A binder for this site has to cover hydrophobic side chains while accommodating the charges around them. The target is a transcriptional regulator from Bacillales, possibly a single domain of it, and its largely helical site mixes leucines and a tyrosine with lysines and glutamates. The binder is a nanobody. Every structure here, and every gain, loss or tie, is a computational estimate rather than a measurement.

Target: MTRQELQKLLTKKRTNLGYTHQEIADLLGTGITRQYYGMIEKGERRPSVNIAKKLGELLGINWTVFFE

Starting nanobody: EVQLVESGGGLVQPGGSLRLSCAASGFTDGILAVAWFRQAPGKEREFVAESWRSGVTDYGASVVGRFTMSRDDSKNTVYLQMNSLRAEDTAVYYCAAVVRGRSGRATEYWGQGTLVTVSS

Backbone model:
């Protein structure tokens, strides 16, 4: 999956569920800022496996998409 | 809506052990994760541990190796096994849940807390 395809998928899932970047960051835990999540969504930063799995549960996607 | 009730707090000696319980009721099918936090007098609330439905389990640096989460899905209850307790573990312990509603949006629910005192 390309960086642009991943960004479109993440943006679509998040907005369809009604989350802001800040809300995702809050739900991921104390080590994650709004800006950090924004970098993940843009494909500028790859999350750890643990963060990827949490995002998969929050967004309803397969966490392995972050590592393909 | 989800309701969380903590129990198992009390007075314990340094080096001792204690098991906390967090029983969930209400719309428990939407629970994605349960976490423990603690707040000592005069301090900020501190992350202790979390368990996600996916199986992800994380611990705060101050408790890793000493505390263990487990759960019994049949009872909608999570546990925090606390071993090798120290005076600095004295705090009110709160459980919290990340819950996905029918709209698909997640929110947090909190229990009222249970006091753990570690004192010789």
């Amino acid at each position: 999956m390309t960086r642009q395809e991943l960004q479109k998928l993440l943006t679509k899932k998040r907005t369809n569920l009604g989350y802001t970047h800040q809300e995702i960051a809050d739900l991921l835990g104390t080590g994650i800022t709004r800006q950090y999540y924004g970098m993940i969504e843009k494909g500028e930063r790859r999350p750890s496996v643990n963060i990827a799995k949490k995002l998969g549960e929050l967004l309803g996607i397969n966490w392995t998409v972050f590592f393909e | 809506e989800v309701q969380l009730v903590e129990s198992g707090g009390g007075l314990v000696q340094p080096g001792g052990s204690l098991r906390l319980s967090c029983a969930a009721s209400g719309f428990t099918d939407g629970i994605l994760a349960v976490a423990w936090f603690r707040q000592a007098p005069g301090k900020e609330r501190e992350f202790v541990a979390e368990s996600w439905r996916s199986g992800v389990t994380d611990y705060g640096a101050s408790v890793v190796g000493r505390f263990t989460m487990s759960r019994d899905d049949s009872k909608n209850t999570v546990y925090l096994q606390m071993n090798s307790l120290r005076a600095e573990d004295t705090a009110v312990y709160y459980c919290a849940a990340v819950v996905r509603g029918r709209s698909g949006r997640a929110t947090e629910y909190w229990g009222q807390g249970t006091l753990v005192t570690v004192s010789s």

Numbering is sequential along each chain and follows no antibody scheme. At the start, the binder's CDR2 lies along the target helix bearing Asn50, Lys53, Lys54, Glu57 and Leu58, and CDR1 also reaches Leu58. CDR3 meets the end of that helix, along with target Gly18, Tyr19, Glu23 and Leu27. Each candidate is made from the best design so far, the incumbent, and compared with it.

The first candidate is W52L+A106I. Binder Trp52 rests against target Lys54, Glu57 and Leu58, while the backbone of binder Ala106 hydrogen-bonds to target Tyr19. The predicted effect on binding is a large impairment. The variant cannot be placed reliably on the target. Losing the broad indole surface may matter, but the two substitutions cannot be separated here.

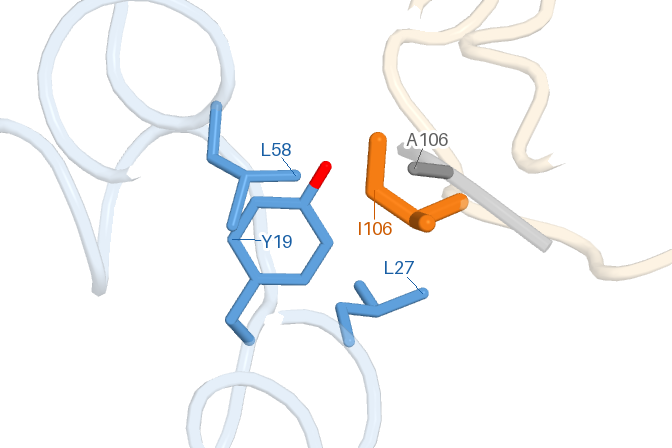
A106I, laid onto the earlier pose near target Tyr19, Leu27 and Leu58, with the old side chain gray, the new one orange and target residues blue. These views use one predicted model apiece and draw its polar contacts as dashes; a bond that most other predictions lack is treated as absent in the text.

A106F changes only the alanine whose backbone bonds to target Tyr19. The candidate is expected to be a far poorer binder than the incumbent. The hydrogen bond survives, and the ring adds contacts with target Tyr19, Leu27 and Leu58. These contacts do not explain the loss, a reminder that touching more hydrophobic surface does not guarantee a better design.

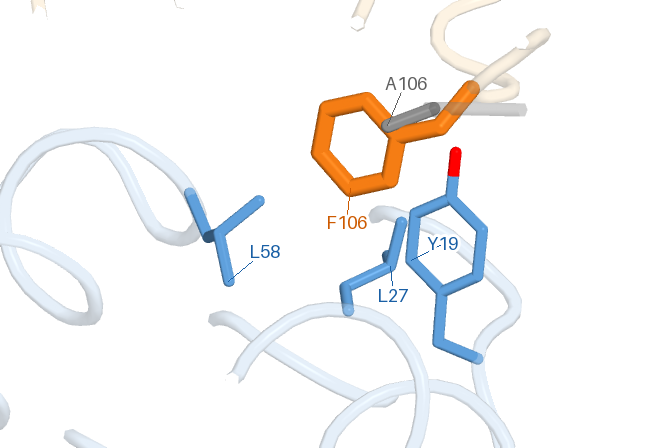
A106F beside target Tyr19, Leu27 and Leu58.

R53H replaces a CDR2 arginine that only grazes target Glu57. On this prediction, it would make binding much weaker. No dependable pose emerges. One possibility is that a positive charge near Glu57 helps even without close contact, and histidine, shorter and mostly neutral, cannot supply it.

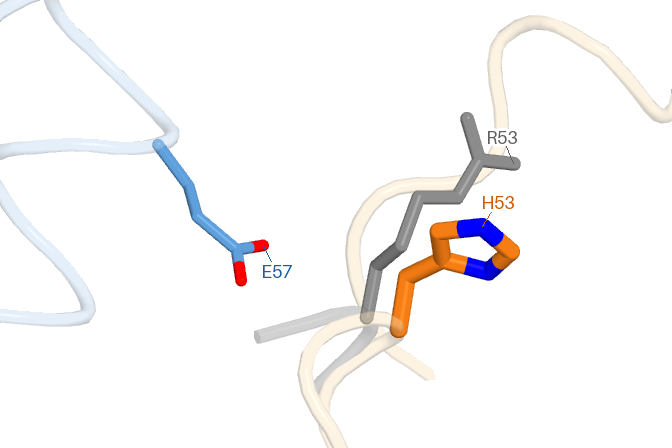
R53H, laid onto the earlier pose near target Glu57.

A106L puts a flexible aliphatic side chain on the CDR3 residue that bonds to target Tyr19. The computed result is a severe impairment, with the binding geometry left uncertain. Isoleucine, phenylalanine and leucine have all fared badly here, the last two on their own, which suggests that this position needs a small residue.

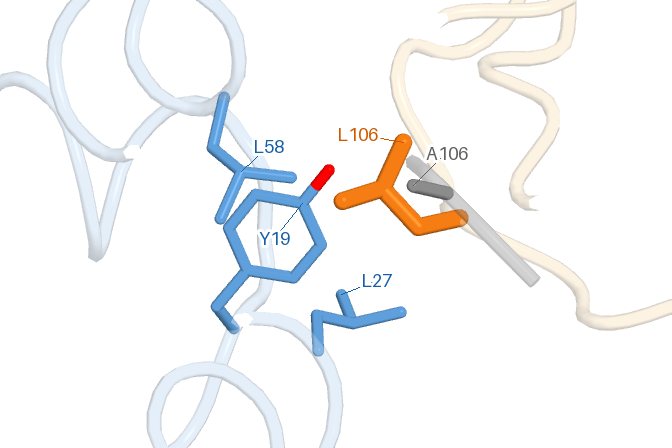
A106L, laid onto the earlier pose near target Tyr19, Leu27 and Leu58.

E50W+R53F exchanges two CDR2 charges for aromatic rings. Binder Glu50 forms a salt bridge with target Lys54, and binder Arg53 lies at the edge of target Glu57. The model rates this a far poorer binder than the incumbent and finds no trustworthy placement. Neither ring can form a salt bridge, so lost charge complementarity is a plausible cause, though added bulk could contribute.

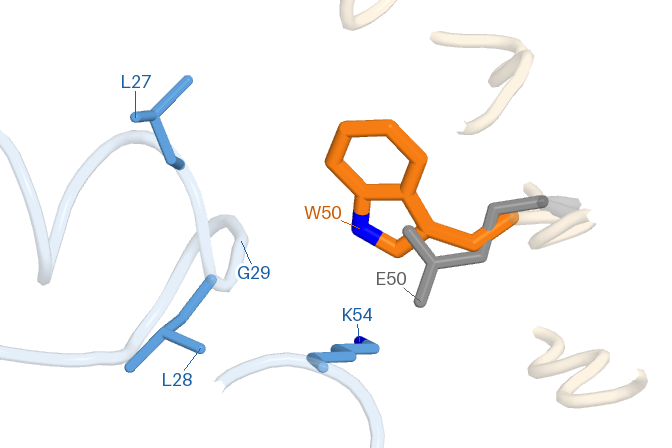
E50W with target Leu27, Leu28, Gly29 and Lys54.

L32N+S54R alters two loops. Leu32 in CDR1 leans on target Leu58, while Ser54 in CDR2 hydrogen-bonds to target Glu57 through both backbone and side chain. The pair is predicted to make binding much weaker. The new contacts are uncertain. Asparagine may forfeit a hydrophobic contact, and arginine may sit uncomfortably near the like charge of target Lys53.

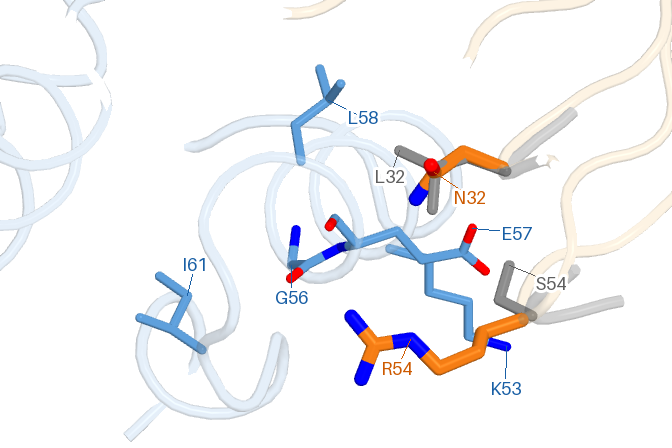
L32N+S54R, laid onto the earlier pose near target Lys53, Gly56, Glu57, Leu58 and Ile61.

L32R places a charge where the binder's leucine meets target Leu58. A large impairment is predicted, and the complex has no well-defined arrangement. Together with the previous candidate, this suggests a preference for a nonpolar side chain here, even with target Glu57 nearby.

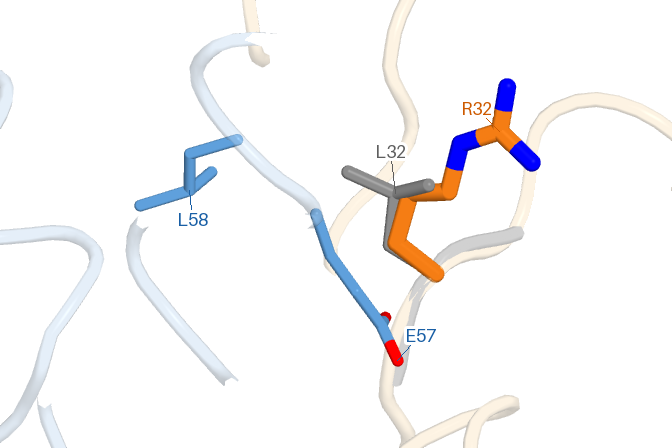
L32R, laid onto the earlier pose near target Glu57 and Leu58.

E50Q+S54K changes the binder glutamate paired with target Lys54 and the serine bonded to target Glu57. The candidate is expected to bind far more poorly than the incumbent. Its pose is too uncertain to read. Both substitutions make CDR2 more positive opposite target Lys53 and Lys54, which may be unfavorable, but neither is tested alone.

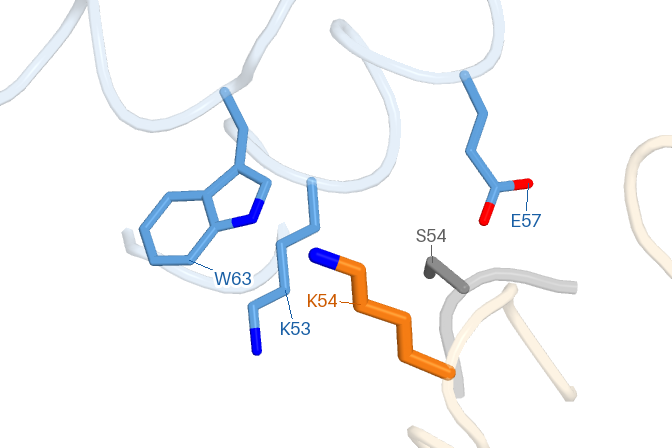
S54K, laid onto the earlier pose near target Lys53, Glu57 and Trp63.

S54V+V98I, still made from the starting design, removes the hydroxyl that bonds to target Glu57 and lengthens the CDR3 valine touching target Leu27. On this prediction, the pair would make binding stronger, and it becomes the incumbent. Val54 lies against target Lys53 and Glu57, while Ile98 keeps the Leu27 contact. Binder Arg53 gains a salt bridge to Glu57, and binder Arg105 gains a hydrogen bond to the backbone of target Leu17. In exchange, binder Leu32 leaves target Leu58, and binder Asp58 loses its bonds to target Asn50 and Lys54. Lysine and glutamate have nonpolar stems beneath their charged tips, and valine may profit by covering them.

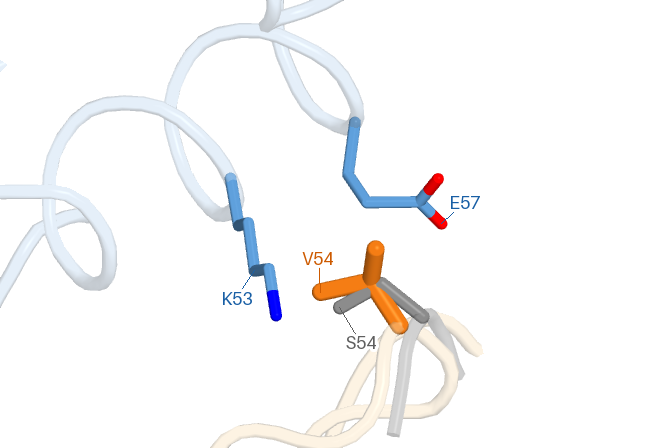
S54V beside target Lys53 and Glu57.

V54S restores serine in place of the valine lying on target Lys53 and Glu57, while keeping Ile98. The modelled effect is a large impairment. Serine recovers the backbone hydrogen bond to Glu57 and still touches that residue, but loses Lys53. This reversal isolates position 54: with Ile98 present, valine matters, probably because its nonpolar surface fits this stretch of helix better than a hydroxyl does.

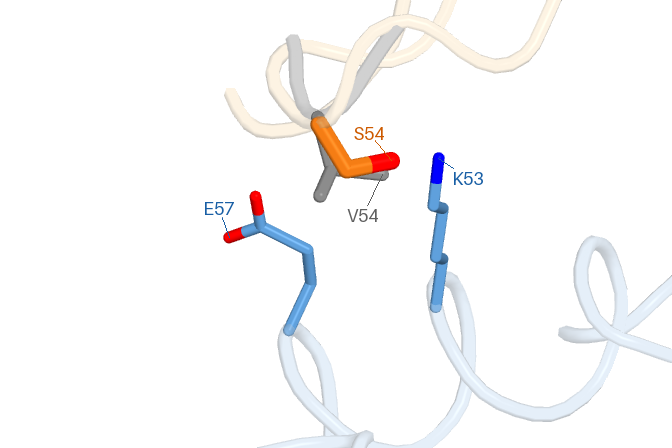
V54S beside target Lys53 and Glu57.

R105K changes the shape of a positive side chain in CDR3. Arg105 hydrogen-bonds to the backbones of target Leu17 and Gly18, rests on Tyr19 and forms a salt bridge with Glu23. The candidate is predicted to be a better binder than the incumbent and takes its place. Lys105 gives up the Leu17 bond, keeps the other interactions and fits closely against Gly18. Binder Glu108 also comes into contact with target Leu27. The slimmer cation may let the loop settle more snugly while preserving the charge pair.

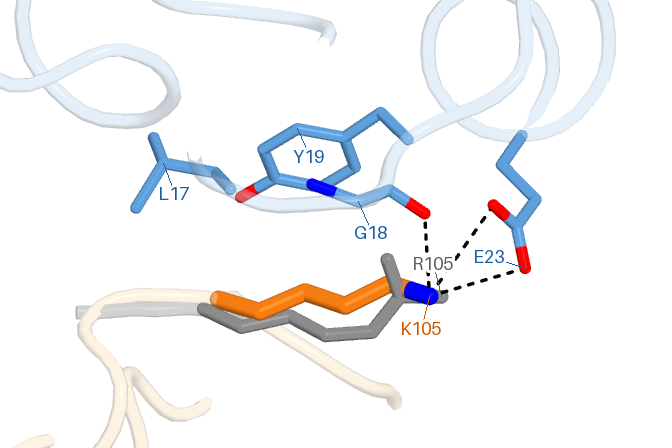
R105K with target Leu17, Gly18, Tyr19 and Glu23.

V34M+D58E changes a CDR1 and a CDR2 residue, neither of which contacts the target steadily in the incumbent. By this estimate, binding would be about the same, and the pair is not kept. Met34 makes no lasting contact. Glu58 reaches target Lys54 to form a salt bridge, but binder Val56 loses touch with that same lysine, so gain and loss may cancel.

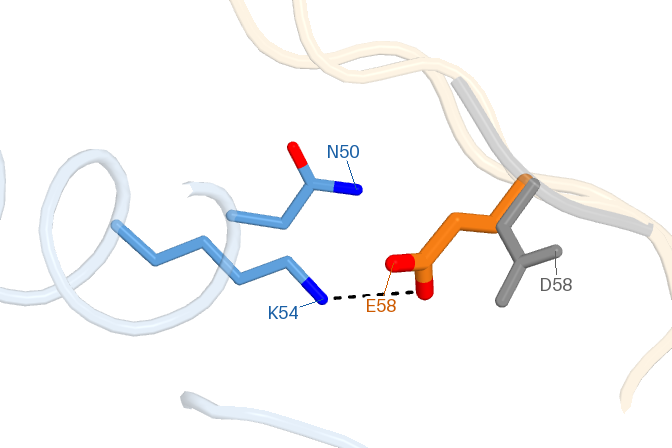
D58E beside target Asn50 and Lys54.

R102S removes a CDR3 arginine that has no persistent partner on the target. The prediction is a probable wash, and the incumbent stays. Serine finds no partner either, which suggests that this side chain contributes little to the interface.

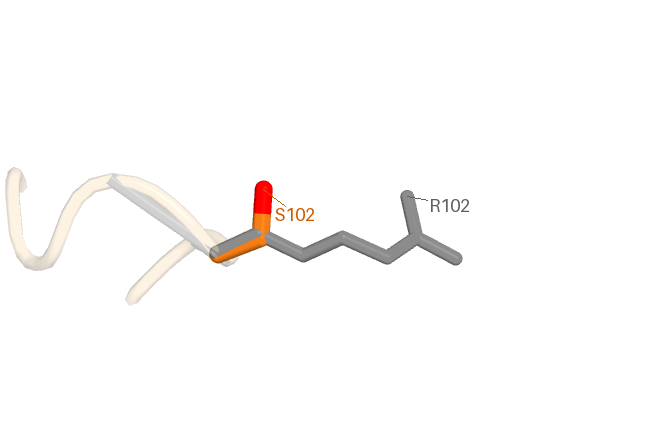
R102S, with no target residue close enough to be drawn.

G104I+K105I places two branched hydrophobic residues in CDR3. Gly104 only brushes target Leu17, Tyr19 and Leu58, whereas Lys105 engages Gly18, Tyr19 and Glu23. This is computed to be a far poorer binder than the incumbent. The pose shifts, and neither isoleucine holds a steady contact. Binder Ala106 loses target Tyr19 and binder Glu108 loses target Leu27, although binder Leu32 and Arg100 pick up contacts with target leucines. Losing the lysine's polar anchor is a likely cause, but restricting the glycine's flexible backbone could also matter.

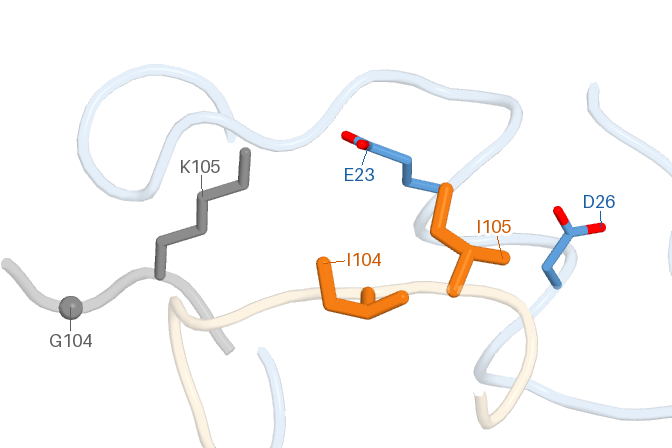
G104I+K105I near target Glu23 and Asp26, with the old binder laid onto the new pose.

L32H+E108Y replaces the CDR1 leucine, which now lies against target Glu57, and the CDR3 glutamate touching target Leu27. On this prediction, the pair would make binding weaker. His32 hydrogen-bonds to Glu57, Tyr108 keeps the Leu27 contact, and binder Arg100 gains a bond to the backbone of target Leu58. The contacts do not account for the decline, though it agrees with the earlier polar replacements of Leu32.

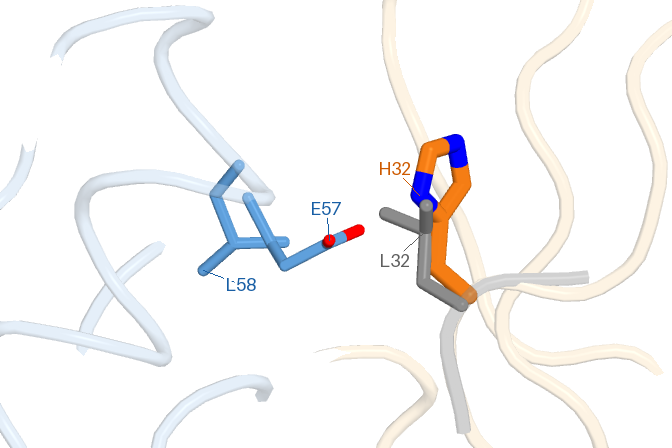
L32H beside target Glu57 and Leu58.

V56T+G104L alters the CDR2 valine that covers target Asn50, Lys53 and Lys54, and the CDR3 glycine that skims target Leu17, Tyr19 and Leu58. The predicted outcome is a large impairment. Thr56 retains only a glancing contact with Asn50, and Leu104 engages no more firmly than glycine. Exchanging a methyl for a hydroxyl may spoil packing against the lysine stems, and leucine may strain the loop, but their shares are unknown.

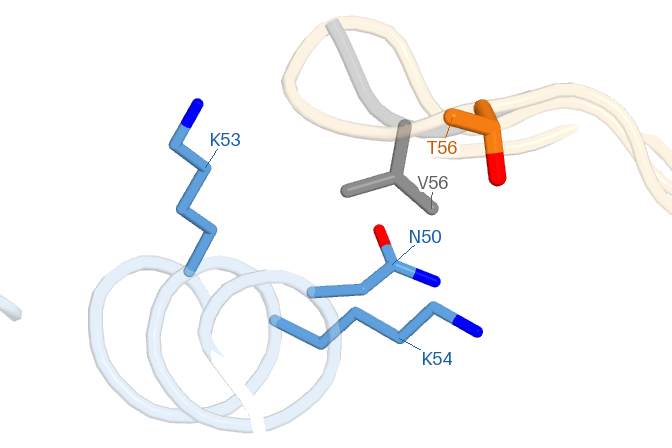
V56T beside target Asn50, Lys53 and Lys54.

The best design overall carries S54V+V98I+R105K. It is predicted to bind far better than the starting nanobody, and its interface is modelled with confidence.

Final nanobody: EVQLVESGGGLVQPGGSLRLSCAASGFTDGILAVAWFRQAPGKEREFVAESWRVGVTDYGASVVGRFTMSRDDSKNTVYLQMNSLRAEDTAVYYCAAIVRGRSGKATEYWGQGTLVTVSS

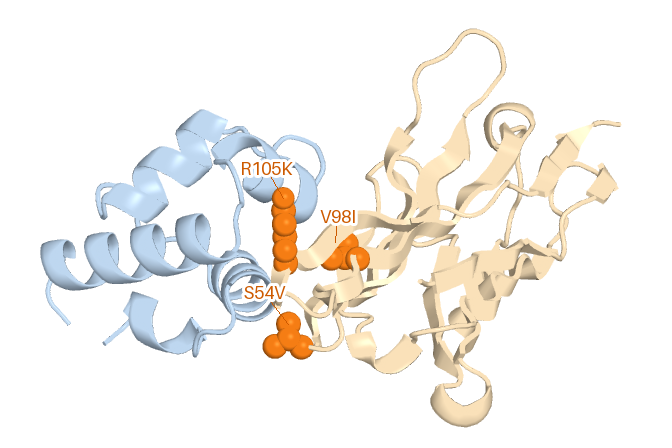
The whole final complex, with the target pale blue, the binder pale orange and the side chains that differ from the start as orange spheres.

The predictions favor a binder that covers the nonpolar parts of the target helix and sets opposite charges beside them. In CDR2, Trp52, Val54 and Val56 together supply the cover, over target Lys53, Lys54, Glu57 and Leu58, with the most direct evidence for valine at 54. Binder Glu50 pairs with target Lys54, and binder Arg53 with target Glu57. In CDR1, position 32 appears best left nonpolar.

In CDR3, the predictions favor lysine at 105, reaching target Gly18, Tyr19 and Glu23, next to a small alanine at 106 whose backbone bonds to Tyr19. Binder Ile98 and Glu108 meet target Leu27, and Arg100 bonds to the backbone of target Glu57, though their individual worth is untested. Binder positions 34, 58 and 102 tolerate the substitutions tried. The changes to avoid are bulk at 106, polar residues at 32, serine at 54 and loss of the arginine at 53. Paired substitutions also argue, less directly, against shrinking Trp52, neutralizing Glu50 or Lys105, making Val56 polar or enlarging Gly104.